# Substitutions in a nanobody against the plasmid maintenance system killer protein

The target is the plasmid maintenance system killer protein from Pseudomonadota: MIISTRGKLAAGAIQDRYGKRFPSDLIKRTRAMLSALDAAVVLEDLRFPPGNHLEALSGNRAGQHSVRLNGQWRICFIWTDQGPAEVEIIDYH

The starting binder is a nanobody of 115 residues: QLQLVESGGGLVQAGGSMRLSCAASRNIDDYYMGWHRQAPGKQRELVAKIFYALINYADSVKGRFTISRDNTKNTVYLQMNSLKVEDTAVYYCAARLFGSREEYWGQGTQVTVSS

Numbering runs sequentially along each chain and follows no antibody scheme. The site combines the target's N-terminal stretch, Met1 to Ser4, with helical residues including Ile14, Gln15, Leu34, Asp38 and Ala39, and the loop residues Asp16 and Gln82. The binder's CDR2 covers the helical part, while CDR1 and CDR3 meet the N-terminal stretch.

All structures and changes in binding described here are computed predictions, with no measurement behind them. Each trial makes its substitutions in the binder, starting from the best design so far.

## Trial 1: Arg96→Thr

Arg96 in CDR3 rests against target Met1. With Arg96→Thr, predicted binding is about as strong as in the starting design, so arginine stays. Threonine still reaches Met1, which suggests that this contact needs neither a long side chain nor a charge.

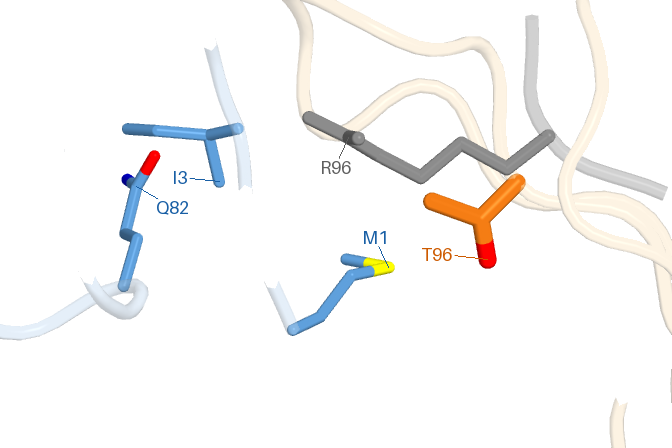
Arg96→Thr, with the old side chain in gray, the new one in orange, and target Met1, Ile3 and Gln82 in blue. Only one of the repeated predictions is pictured each time, with dashes for its possible hydrogen bonds; the text follows the consensus of the predictions, so the two can differ.

## Trial 2: Leu54→Ile

Leu54 in CDR2 sits among target Ile14, Leu34 and Asp38. The Leu54→Ile variant is predicted to bind about the same, and leucine is kept. Isoleucine holds on to Ile14 and Asp38 but loses Leu34, so this largely hydrophobic spot seems to tolerate different branching.

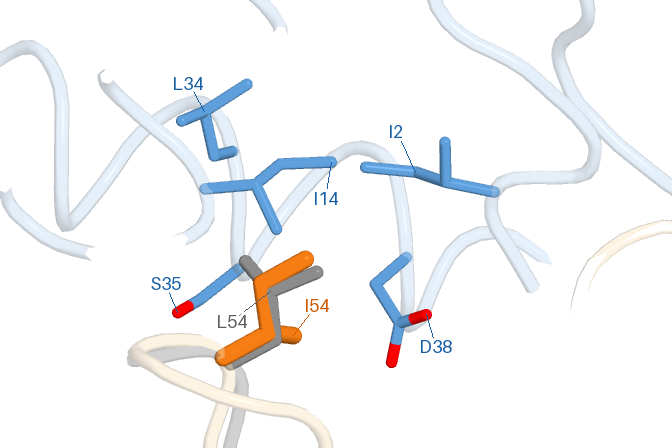
Leu54→Ile among target Ile2, Ile14, Leu34, Ser35 and Asp38.

## Trial 3: Arg101→Gln

Arg101 in CDR3 lies against target Gln82. In silico, Arg101→Gln should leave affinity essentially unchanged, and it is not carried forward. Glutamine only grazes Gln82, implying that the original contact contributes little.

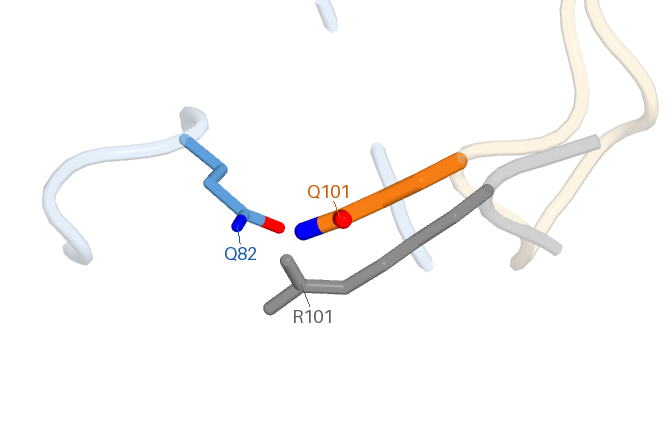
Arg101→Gln beside target Gln82.

## Trial 4: Phe98→Tyr

Phe98 in CDR3 covers target Ile2, Ile3 and Ser4. Versus the starting design, Phe98→Tyr is expected to be the weaker binder and is dropped. The variant cannot be placed reliably on the target. Burying a hydroxyl near the isoleucines may be costly, but there are no contacts to confirm this.

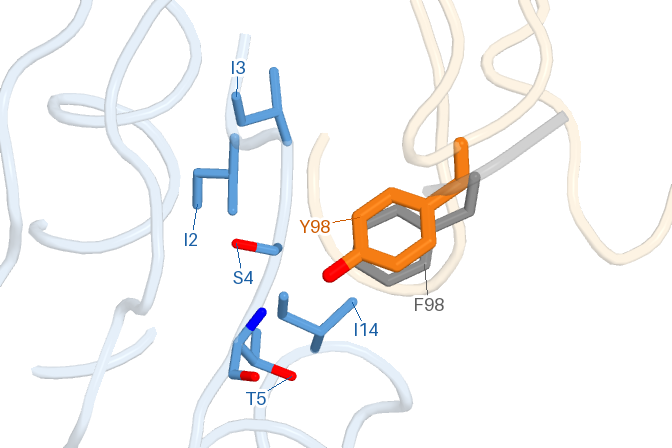
Phe98→Tyr with target Ile2, Ile3, Ser4, Thr5 and Ile14.

## Trial 5: Asn56→Phe/Arg101→Glu

Asn56 in CDR2 hydrogen-bonds to target Asp38 and touches Ala39, while binder Arg101 meets target Gln82. With both replaced, modelled binding is weaker, and the starting design stands. No dependable binding geometry emerges. Phenylalanine cannot make asparagine's hydrogen bond and glutamate reverses a charge, so either could be responsible.

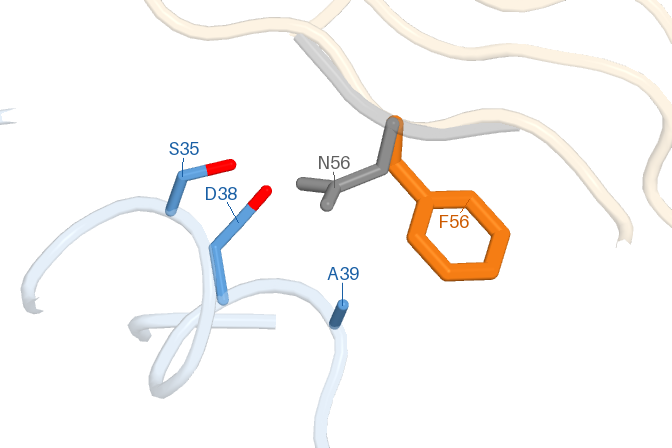
Asn56→Phe, overlaid on the earlier design's pose, with target Ser35, Asp38 and Ala39.

## Trial 6: Tyr32→His

Tyr32 in CDR1 contacts target Met1 and Asp38, and hydrogen-bonds to Asp38 and the Ile2 backbone. The prediction for Tyr32→His is that it binds better, making it the best design so far.

Histidine keeps the Met1 contact and the Ile2 bond but lets go of Asp38. Binder Asn56 also loses its bond to target Asp38, while binder Phe98 gains contact with target Ile14. The smaller ring may let the loops settle more favorably, even at the price of hydrogen bonds.

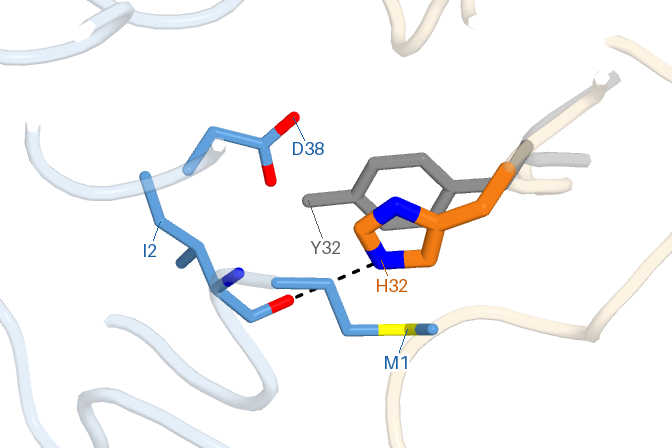
Tyr32→His with target Met1, Ile2 and Asp38.

## Trial 7: Tyr52→Leu

Tyr52 in CDR2 lies across target Ile14 and Gln15. By computation, Tyr52→Leu should lower affinity, so tyrosine remains. Leucine touches the same residues, but binder Phe98 loses target Ile14 as binder Asn56 picks up target Ser35. A broad ring probably covers this helical surface better than a branched chain does.

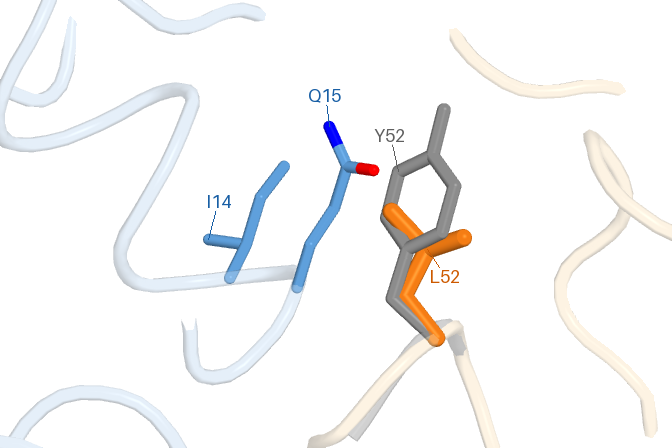
Tyr52→Leu against target Ile14 and Gln15.

## Trial 8: Asp29→Glu

Asp29 in CDR1 has no lasting contact with the target. Compared with the best design so far, Asp29→Glu is the stronger predicted binder, and Glu29 is carried forward with His32.

Glutamate makes no lasting contact either. However, binder His32 now nestles against target Ile2, and binder Leu54 and Asn56 against target Ser35. Since the charge is unchanged, the extra length may act indirectly, through the way CDR1 sits.

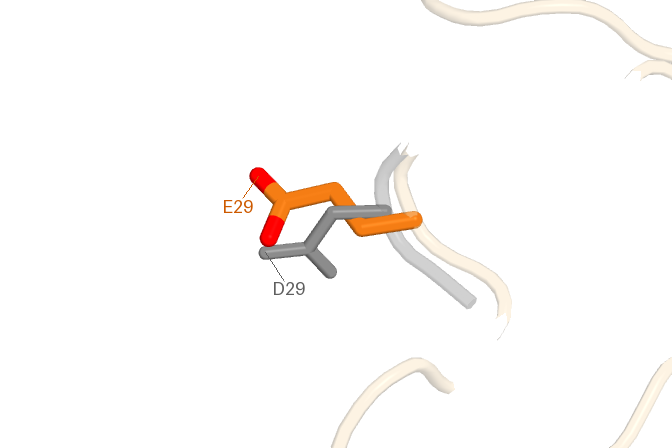
Asp29→Glu, with no target residue near enough to show.

## Trial 9: Asp30→Gly

Neighboring Asp30 also makes no consistent contact with the target. In the Asp30→Gly variant, computed binding is far weaker than in the best design so far, and the variant is set aside. Glycine adds no contact, and binder His32 loses its packing against target Ile2. A more flexible CDR1 could be the cause, though the contacts hardly explain so large a drop.

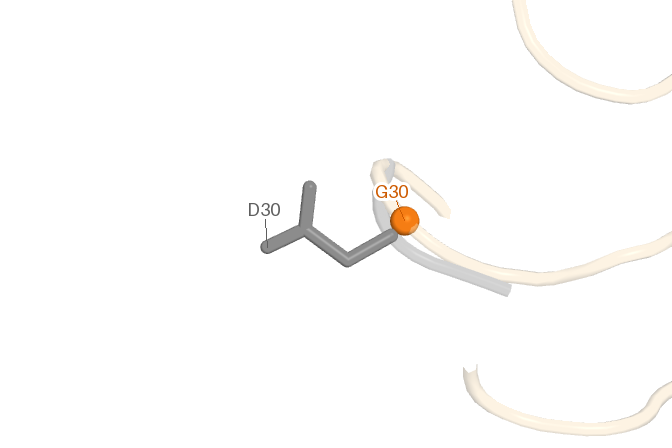
Asp30→Gly, with no target residue within drawing range.

## Trial 10: Asn56→Tyr/Arg96→Gly

Asn56 now hydrogen-bonds to the backbone of target Ser35 and touches Ser35 and Ala39. Binder Arg96 leans on target Met1 and hydrogen-bonds to Gln82. The double variant is predicted to bind much worse and is discarded. Tyrosine retains only Ala39, and glycine scarcely reaches Met1. Both positions lose a hydrogen bond, so neither can be singled out.

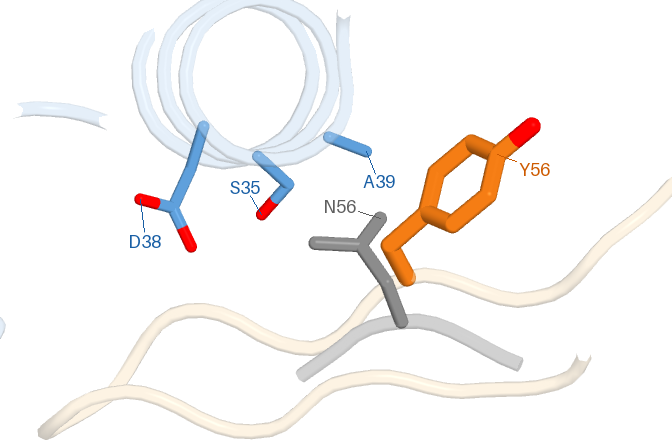
Asn56→Tyr near target Ser35, Asp38 and Ala39.

## Trial 11: Glu29→Ile/His32→Tyr

Glu29 has no steady partner, while His32 touches target Met1 and Ile2 and bonds to the Ile2 backbone. In silico, Glu29→Ile/His32→Tyr should sharply lower affinity, so neither substitution is kept.

Ile29 makes no steady contact. Binder Tyr32 and Asn56 regain their hydrogen bonds to target Asp38, but Asn56 loses its bond to target Ser35. Binder Leu54 and Ala53 also slip off target Ser35 and Gln15, respectively. The pair removes two earlier gains at once, and the restored bonds apparently cannot compensate.

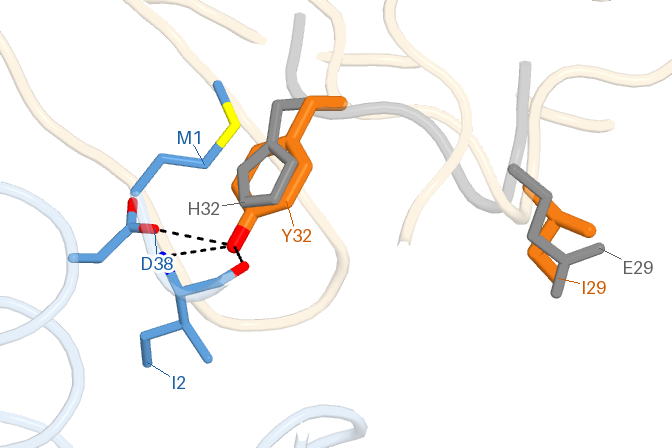
Glu29→Ile/His32→Tyr with target Met1, Ile2 and Asp38.

## Trial 12: Asp30→Gly/Phe98→Met

Asp30 has no stable target contact, whereas Phe98 touches target Ile2, Ile3, Ser4 and Ile14. Versus the best design so far, this double variant is expected to bind more strongly, and both substitutions are carried forward.

Gly30 has no steady partner, Met98 keeps only target Ile3 and Ser4, and binder Lys49 gains contact with target Ala39. Asp30→Gly alone fares far worse in the same background, so methionine makes the difference when Gly30 is present. Its flexible chain may fit the N-terminal stretch better, although the contacts do not explain the reversal. Phe98→Met alone is untested.

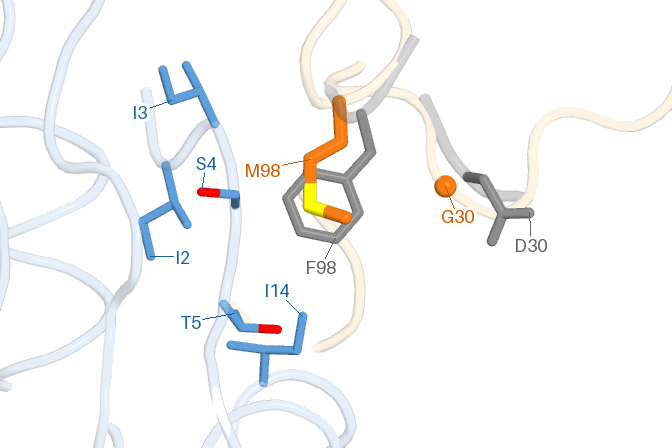
Asp30→Gly/Phe98→Met with target Ile2, Ile3, Ser4, Thr5 and Ile14.

## Trial 13: Asn56→Glu/Gly99→Phe

Asn56 bonds to the backbone of target Ser35 and rests on Ser35 and Ala39, while Gly99 in CDR3 just brushes target Ile3. With both replaced, predicted binding is far weaker, and the pair is rejected. The model finds no trustworthy arrangement of the complex. Glutamate might be repelled by target Asp38, or phenylalanine might distort CDR3.

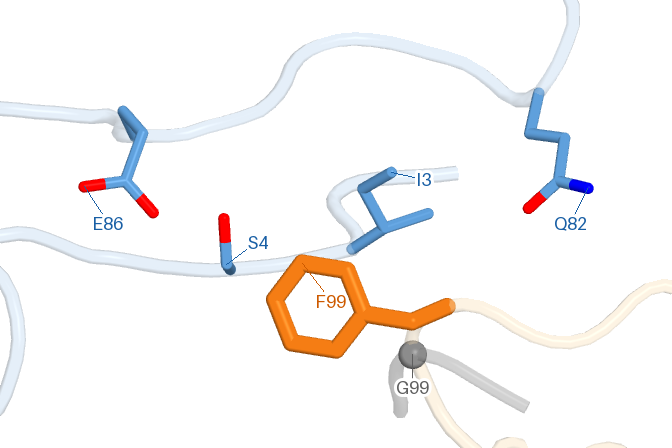
Gly99→Phe with target Ile3, Ser4, Gln82 and Glu86.

## Trial 14: Phe51→Lys

Phe51 in CDR2 presses against target Ile14 and Asp38. As modelled, Phe51→Lys binds much worse, so phenylalanine stays. The variant's placement is too uncertain to read contacts from. Although lysine could in principle pair with Asp38, trading a hydrophobic ring for a charge beside Ile14 probably costs more.

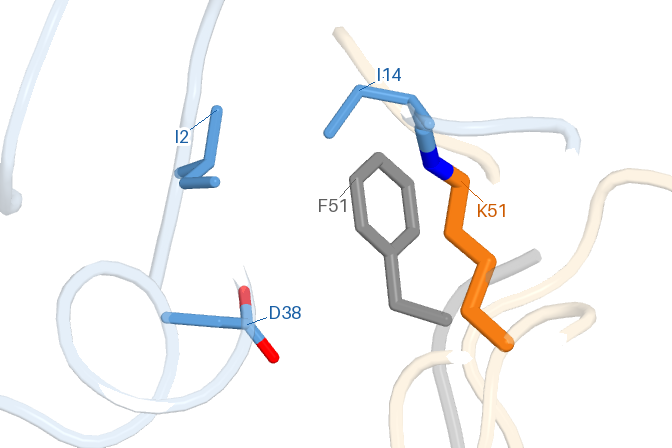
Phe51→Lys with target Ile2, Ile14 and Asp38.

## Trial 15: Ile55→Thr

Ile55 in CDR2 only skims target Ser35. Computationally, Ile55→Thr should make little difference to affinity, and isoleucine is retained. Threonine is just as peripheral, and binder Leu54 loses its contact with target Ser35 at no evident cost.

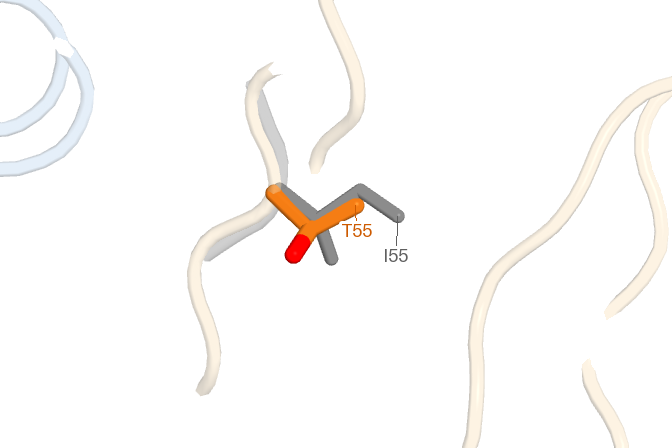
Ile55→Thr, with no target residue close enough to appear.

## Trial 16: Gly99→Leu

Gly99 makes only glancing contact with target Ile3. Against the best design so far, Gly99→Leu is predicted to be a far weaker binder and is not adopted. Leucine merely grazes target Ile3 and Ser4, and binder Lys49 loses target Ala39. CDR3 may need glycine's small size or backbone freedom, which would also fit the variant carrying Phe99.

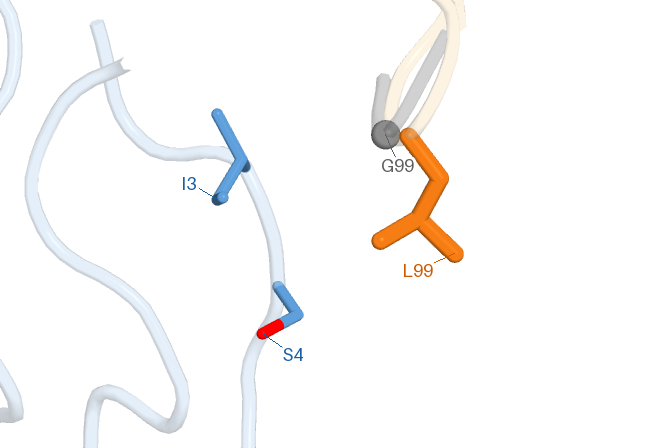
Gly99→Leu beside target Ile3 and Ser4.

## Trial 17: Ile55→His

Ile55, at the fringe of target Ser35, is exchanged for a polar ring. With Ile55→His, computed binding is about as strong as in the best design so far, which stays unchanged. Histidine hardly meets Ser35, and binder Lys49 loses target Ala39. That same loss accompanies Gly99→Leu, so it is unlikely to explain the drop there by itself.

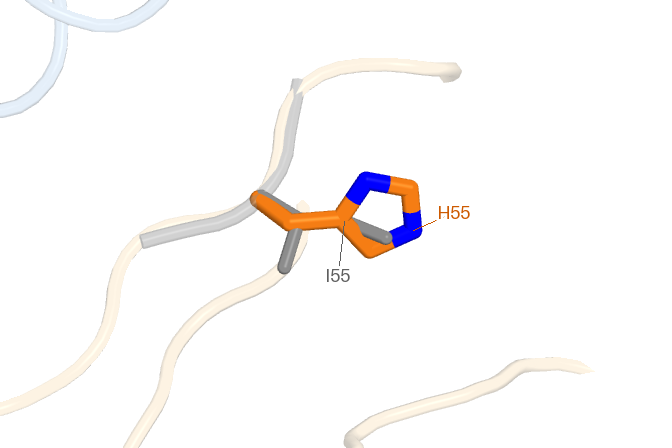
Ile55→His, with no target residue near enough to draw.

## The final design

The best design overall carries Asp29→Glu/Asp30→Gly/Tyr32→His/Phe98→Met: QLQLVESGGGLVQAGGSMRLSCAASRNIEGYHMGWHRQAPGKQRELVAKIFYALINYADSVKGRFTISRDNTKNTVYLQMNSLKVEDTAVYYCAARLMGSREEYWGQGTQVTVSS

It is predicted to bind far better than the starting design, and its interface is modelled with confidence.

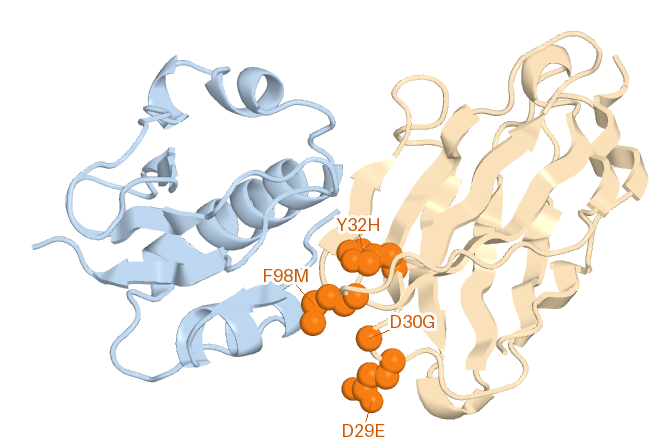
The final complex, with the target in pale blue, the binder in pale orange and the substituted side chains as orange spheres.

## What this target wants from a binder

On the helical surface, the predictions favor hydrophobic cover for target Ile14, supplied by aromatic Phe51 and Tyr52 and by leucine or isoleucine at binder position 54. Polar contacts surround this patch. Binder Ala53 bonds backbone to backbone with target Ile14, binder Lys49 forms a salt bridge with target Asp38, and binder Asn56 bonds to the backbone of target Ser35. Positions 49 and 53 are never varied, so their importance is inferred from structure alone.

Along the target's N-terminal stretch, the predictions favor histidine over tyrosine at binder position 32, and methionine at 98 in combination with Gly30. Glu29 helps without a steady contact of its own. Binder positions 55, 96 and 101 tolerate the single substitutions tried, but gain nothing from them.

The predictions argue against lysine at 51, leucine at 52, tyrosine at 98, bulk at 99, and Gly30 while Phe98 remains. Every variant replacing Asn56 also fares worse, though each carries a second substitution. Extra hydrogen bonds to target Asp38 do not guarantee better predicted binding, and a substitution is best judged together with the residues that accompany it.